Scientist: The target is a TonB C-terminal domain-containing protein from Pseudomonadota: MNNPAPDYPRLSKRLREEGVVVLELVVHKDGSVSQVEVQRSSGYPRLDKAALAAVRNWRYVPATRNGEAIDYRYRQPIEFSLTRAQQ

The starting binder is a nanobody: EVQLLESGGGLVQAGDSLRLSCAASGRTFSIYLTGWFRQAPGKEREFVAAIERIDGSTYYADSVKGRFTISRDNAKNTVYLQMNSLKPEDTAIYYCAAGLGVPVGGEFVRGAFAYWGQGTQVTVSS

Here is the predicted structure of the unmutated complex.
């Protein structure tokens, strides 16, 4: 599974903008996502937009119930940290 | 590219305690939920407990509430499961699992967890 982290916007790095965006989305039976929305802003629209752009293309393992794949809802935090990005 | 390594399993008597550890390595900055599942012989893998990285919220299966406590050490990228008052029905292989986010509605489905450890055996004799 290769879900690349959002690109940290260059201006956000220069302005030292950091925070956590919480997205909410639907994971479909095929592992694709839809209805990706900001549930809780990082406080910086530029970071929020970067998170949305990245996560819309992510893939998840589909859930099953009684052996059948199902759609489900998911909260996806995305942290933007200048310190942690180096780890 | 996240590796999870469980430790702390073993053979104990009913009423005893054990502490399981799950050490994460690799791209751990992408992990926002870590938890434990278990699988007893002849049964499906079932959710046990989970903890969120950001705010430390914890979740427990009803069968373990009050007996098990999940905690984390962010500096060590390690999650612990303290298992007290163990019962024979707790006998299982315990798997550490890590996810990119948190299922809504309290349904901790296996699909929410992208990475899995190899498992550690816990055996509780009566």
């Amino acid at each position: 599974m290769n879900n690349p982290a959002p690109d940290y916007p260059r201006l956000s790095k220069r302005l030292r903008e950091e925070g956590v965006v919480v997205l909410e989305l639907v994971v479909h039976k095929d592992g694709s996502v839809s209805q990706v929305e900001v549930q809780r802003s990082s406080g910086y629209p530029r970071l929020d937009k970067a998170a949305l752009a990245a996560v819309r293309n992510w893939r998840y393992v589909p859930a099953t119930r009684n052996g059948e794949a199902i759609d489900y809802r998911y909260r996806q935090p995305i942290e933007f940290s200048l310190t942690r990005a180096q780890q | 590219e996240v590796q999870l390594l469980e430790s702390g399993g073993g053979l104990v008597q009913a009423g005893d305690s054990l502490r399981l550890s799950c050490a994460a390595s690799g791209r751990t900055f992408s992990i926002y939920l870590t938890g434990w599942f278990r699988q007893a012989p002849g049964k499906e893998r079932e959710f046990v407990a989970a903890i969120e990285r950001i705010d430390g919220s914890t979740y427990y299966a009803d069968s373990v509430k009050g007996r098990f406590t999940i905690s984390r050490d962010n500096a060590k990228n390690t999650v612990y499961l303290q298992m007290n008052s163990l019962k024979p029905e707790d006998t299982a292989i315990y798997y550490c699992a890590a996810g990119l986010g948190v299922p809504v509605g309290g349904e901790f489905v296996r699909g929410a967890f992208a990475y899995w450890g190899q498992g550690t055996q816990v055996t509780v004799s009566s």

How does it sit?

Colleague: Structures and outcomes here are all computed, with no affinity measured. Numbering each chain sequentially, the binder's CDR3 runs along target strand Y72–Q76, making backbone hydrogen bonds. Binder Y32 in CDR1 rests on target P77 and E79. Binder E52 and R53 in CDR2, and E107 in CDR3, form salt bridges with target R75, E79 and R65, respectively.

Scientist: Does the first trial, F29I/G111V, weaken the binder?

Colleague: Yes, predicted binding is far weaker, with no reliable pose. Binder F29 only grazes target R84, and G111 lies beside target V61, P62 and Y72. Valine may crowd that spot, but either swap could be responsible.

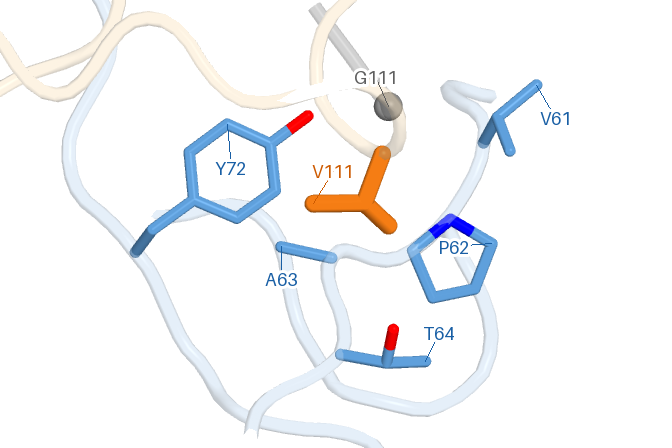
G111V laid onto the earlier pose near target V61, P62 and Y72, with the old side chain gray, the new orange and target residues blue. Each close-up shows one of several predicted models, with close polar atoms joined by dashes; some don't hold up in repeat predictions, and the text doesn't count them.

Scientist: Does L100M bind more tightly or more loosely than the running best?

Colleague: Neither; it's predicted to bind about as well. This CDR3 residue keeps its backbone hydrogen bond to target Q76 and gains packing on Y60, too little to be kept.

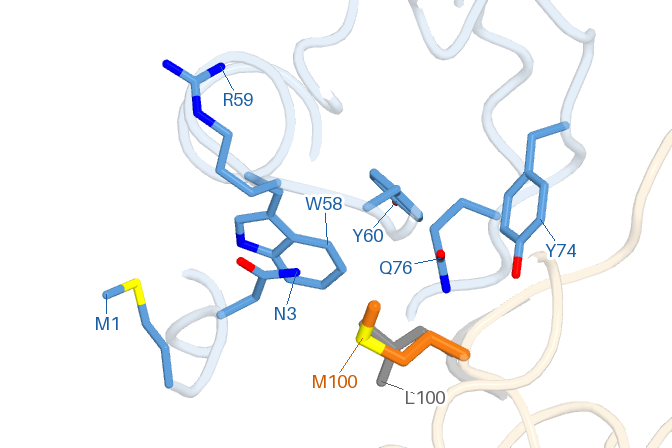
L100M near target Y60 and Q76.

Scientist: Is L100Q/V104N an improvement or a regression?

Colleague: Neither; it's modelled on par. Binder Q100 hydrogen-bonds to target N3. Binder N104 trades valine's packing on target Y74 and R75 for hydrogen bonds to E24 and R75, perhaps an even exchange.

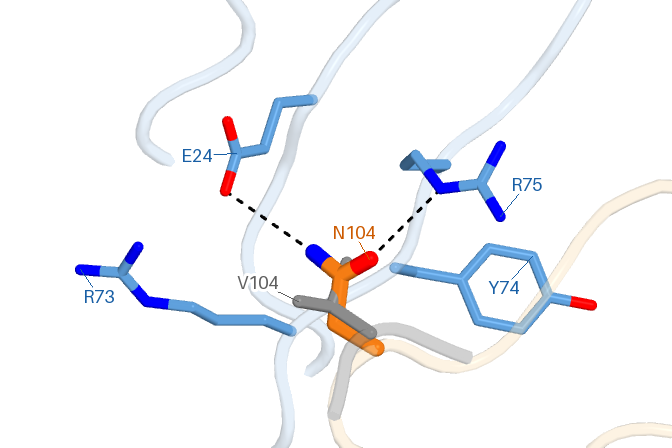
V104N near target E24 and R75.

Scientist: Is binding better after Y32G/E52R?

Colleague: No, the prediction is far worse, and no pose is trustworthy. Glycine removes the ring lying on target P77, while arginine puts a positive charge where glutamate paired with target R75. Either could hurt.

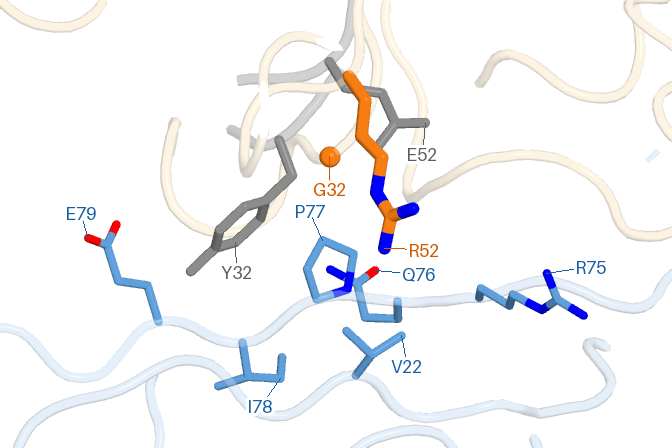
Y32G/E52R near target R75, P77 and E79.

Scientist: So if I introduce E52L/G101S, does binding go down?

Colleague: Yes, the prediction drops sharply, again without a dependable pose. Leucine can't form the salt bridge to target R75, and serine adds bulk where the binder's backbone bonds to target Y74. Their effects can't be separated here.

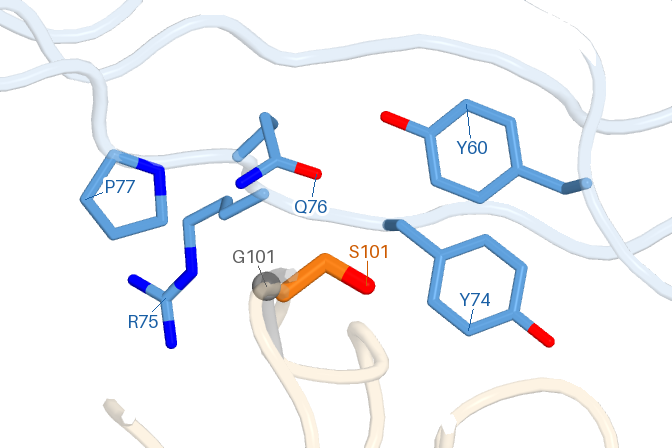
G101S near target Y74 and Q76.

Scientist: Does V109F make it a weaker binder?

Colleague: No, a stronger one in the prediction. Valine at this CDR3 position touches target A63 and Y72; phenylalanine also reaches I70, plausibly covering more nonpolar surface. This becomes the running best.

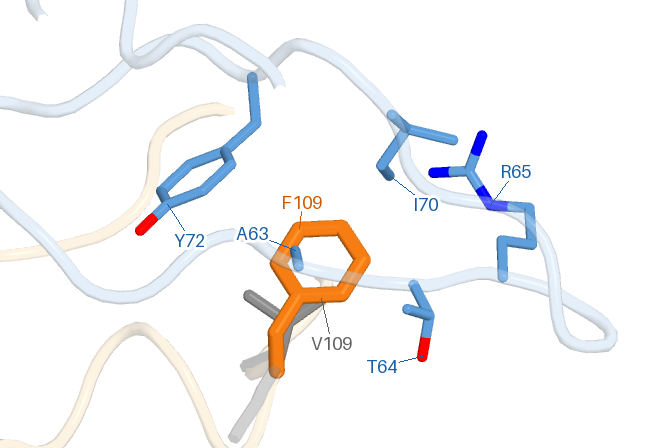
V109F near target A63, I70 and Y72.

Scientist: Is G101A/V104L tighter or looser than that?

Colleague: Neither; computed binding is similar. Binder L104 adds contact with target E24 and a backbone bond to Y72. Binder A101 packs against target Y74 and Q76 but loses glycine's backbone bond to Y74. These may cancel, and neither is kept.

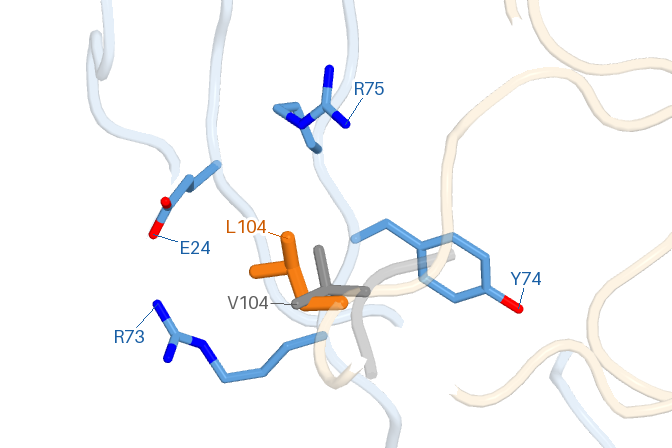
V104L near target E24, R73, Y74 and R75.

Scientist: Is L100M/E107D an improvement or a regression?

Colleague: A predicted improvement, and the new running best. Binder M100 packs on target Y60 and V61, while the shorter D107 keeps the salt bridge to target R65. Binder I54 gains target P77, though R53 loses its salt bridge. L100M alone was neutral earlier, so the gain may need D107 or the F109 now present.

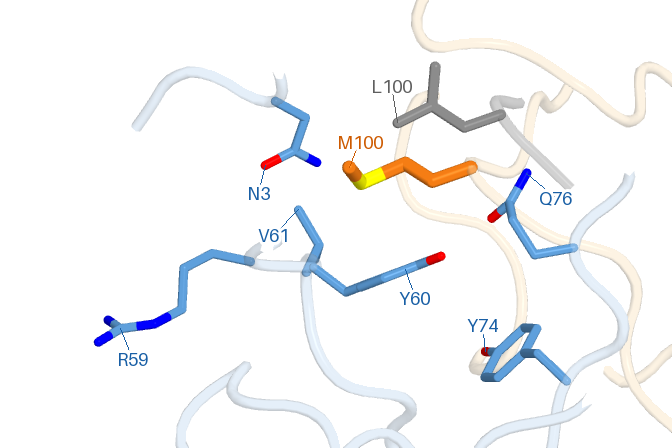
L100M near target Y60, V61 and Q76.

Scientist: Is binding better after Y32F/M100G?

Colleague: No, it's predicted to be far worse, and the pose shifts. Binder F32 keeps target P77 but loses Q76, and G100 gives up the packing on target Y60 and V61. Losing that nonpolar anchor is a plausible cause, though not isolated.

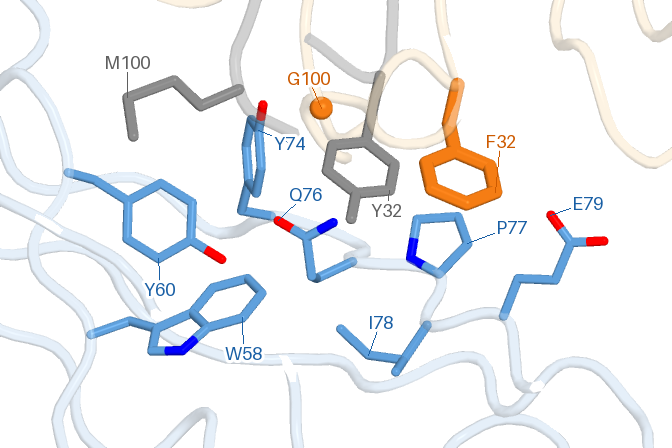
Y32F/M100G near target Y60, Q76 and P77.

Scientist: If I introduce V104W/G111F, does binding go down?

Colleague: Yes, it drops in the model. Binder W104 keeps target R73 but loses E24, Y72 and Y74. Binder F111 gains packing around target A63 but loses glycine's backbone bond to T64. The binder shifts, suggesting that one or both rings don't fit.

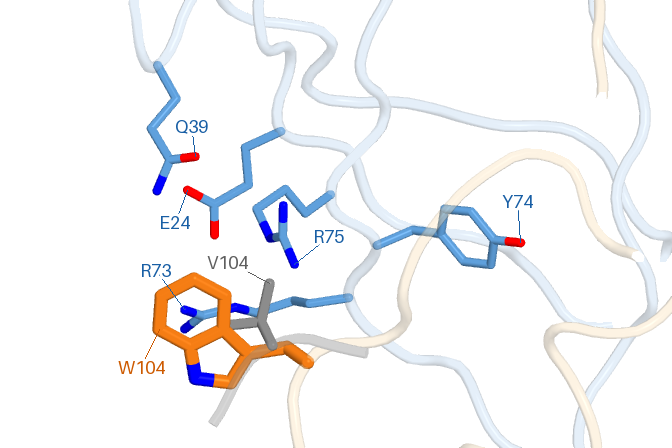
V104W near target E24, R73 and Y74.

Scientist: Does F109Y weaken the binder?

Colleague: Yes, predicted binding is weaker. In the running best, F109 lies against target R65 and Y72; tyrosine keeps Y72 but exchanges R65 for A63. Its hydroxyl gains no hydrogen bond to the target, so it may be an unrewarded polar group.

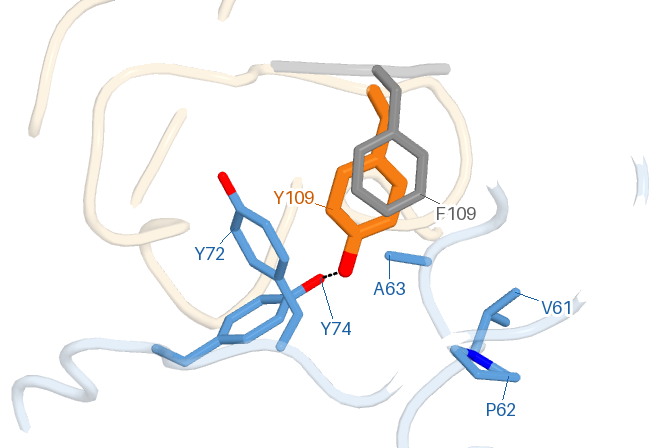
F109Y near target A63 and Y72, with the old binder laid onto the new pose.

Scientist: Does Y32D/V104M bind more tightly or more loosely?

Colleague: More tightly, by prediction, making it the running best. Binder D32 replaces ring packing with a hydrogen bond to target Q76, although M100 loses its own bond there. Flexible M104 keeps valine's contacts and adds target R75, spanning E24 and R73–R75. The two swaps share the credit.

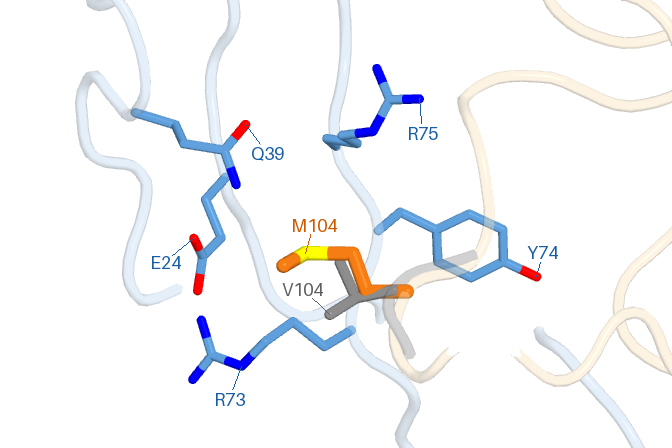
V104M near target E24, R73, Y74 and R75.

Scientist: Is G101S alone an improvement or a regression?

Colleague: A predicted regression. Glycine only brushes the target here, whereas serine packs on target Y60 and Y74 and hydrogen-bonds to R75's backbone and Q76. Those extra contacts don't explain the loss. Since alanine was tolerated alongside V104L, burying a hydroxyl may be the cost.

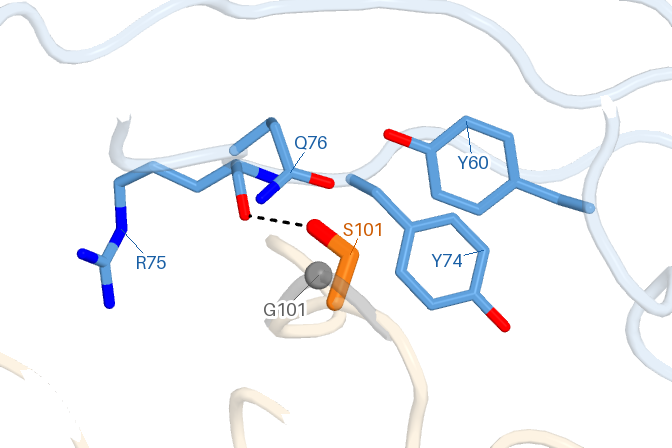
G101S near target Y60, Y74, R75 and Q76.

Scientist: Is binding better after G111S?

Colleague: No, it's computed to be worse. Serine bonds to the backbone of target P62, replacing glycine's backbone bond with T64. Nearby, binder A112 loses its bond to target Y74, and A114 leaves target V61. Even a small side chain seems to disturb this stretch of CDR3.

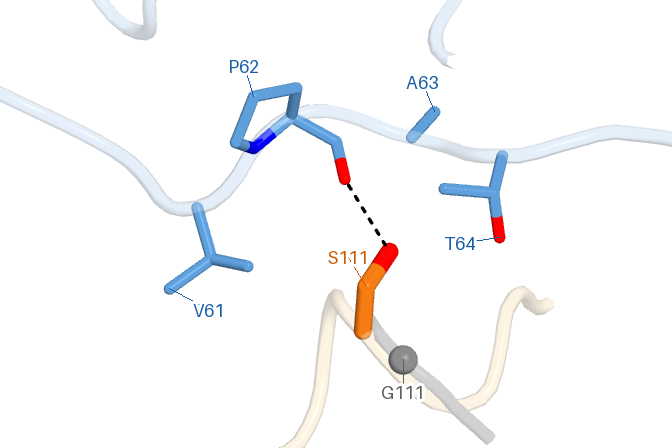
G111S near target P62 and T64, with the old binder laid onto the new pose.

Scientist: So if I introduce V102R/G111V, does binding go down?

Colleague: Yes, predicted binding falls steeply and the pose moves. Binder V102 packs on target R75; arginine keeps the backbone bond but brings like charges together. Binder V111 touches target A63 and loses the T64 bond. Both changes look unfavorable.

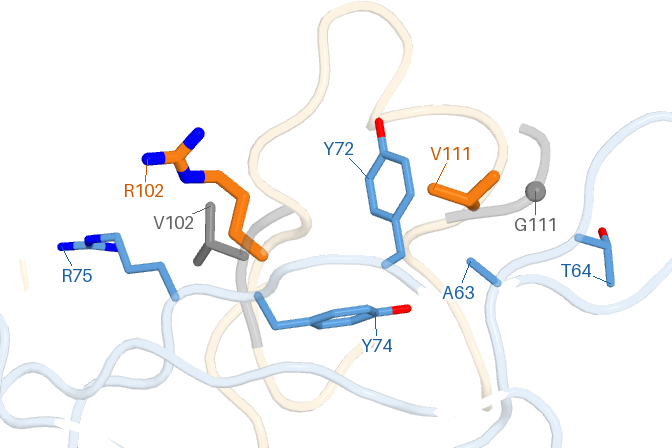
V102R/G111V near target A63, T64 and R75.

Scientist: Does M100F make it a weaker binder?

Colleague: Yes, weaker in the prediction. Phenylalanine still packs on target Y60 and adds target M1, so the contacts give no clear reason. A rigid ring may fit less comfortably than methionine's flexible chain.

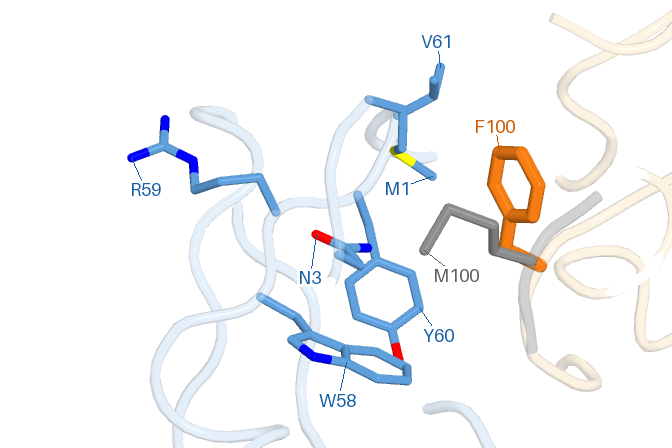
M100F near target M1 and Y60.

Scientist: Is M100F/M104V tighter or looser than the running best?

Colleague: Looser, as modelled. Binder F100 stays on target Y60, while V104 loses methionine's packing on target R75 and its backbone bond to Y72. M100F already hurts alone, so valine's share is uncertain.

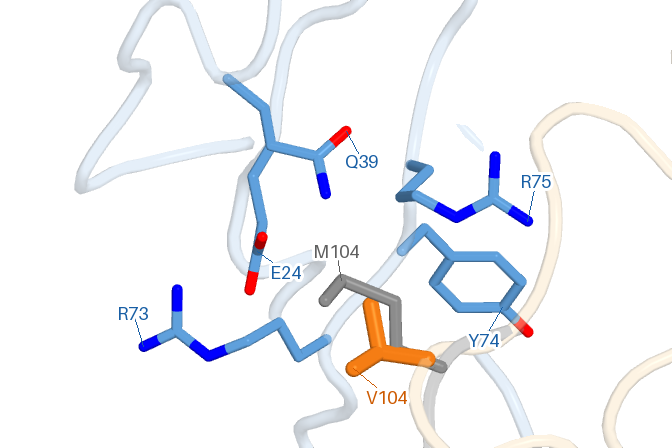
M104V near target E24, R73, Y74 and R75.

Scientist: Is I54A/M104T an improvement or a regression?

Colleague: A large predicted regression. In CDR2, I54 covers target V20, P77 and E79, while alanine makes no lasting contact. Binder T104 retains only packing on target Y74 and the backbone bond with R73. Shrinking both side chains probably strips away too much packing.

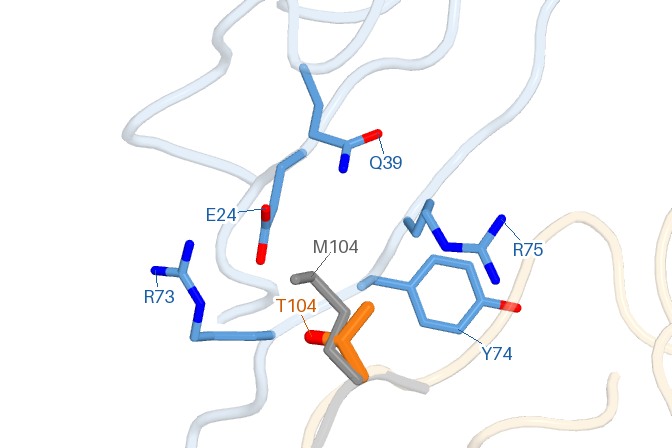
M104T near target E24, R73, Y74 and R75.

Scientist: Which design comes out best overall?

Colleague: The one carrying Y32D/L100M/V104M/E107D/V109F. Its modelled interface is confident, and it's predicted to bind far better than the starting design.

Its sequence is: EVQLLESGGGLVQAGDSLRLSCAASGRTFSIDLTGWFRQAPGKEREFVAAIERIDGSTYYADSVKGRFTISRDNAKNTVYLQMNSLKPEDTAIYYCAAGMGVPMGGDFFRGAFAYWGQGTQVTVSS

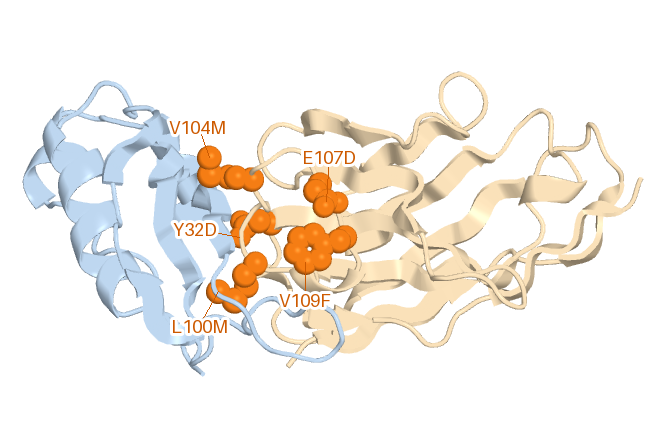
The final complex, with the target pale blue, the binder pale orange and side chains that differ from the start as orange spheres.

Scientist: So what does this target want from a binder?

Colleague: The predictions favor a CDR3 that pairs with the target's Y72–R75 strand through the backbones of binder V102, M104 and A112. Around it, they favor flexible nonpolar side chains: methionine at 100 against target Y60, and methionine at 104 across target E24 and R73–R75. Phenylalanine at 109 suits target R65 and Y72, and binder I54 covers target V20 and P77.

The favored design also has acids at 52 and 107 facing target R75 and R65, and aspartate at 32 bonding to target Q76, though these choices aren't tested singly.

Single swaps argue for keeping glycine at 101 and 111, and against phenylalanine at 100 or tyrosine at 109. Paired swaps suggest, less firmly, avoiding positive charge near target R75, tryptophan at 104, and very small side chains at 54 or 100. Extra contacts alone don't guarantee better predicted binding.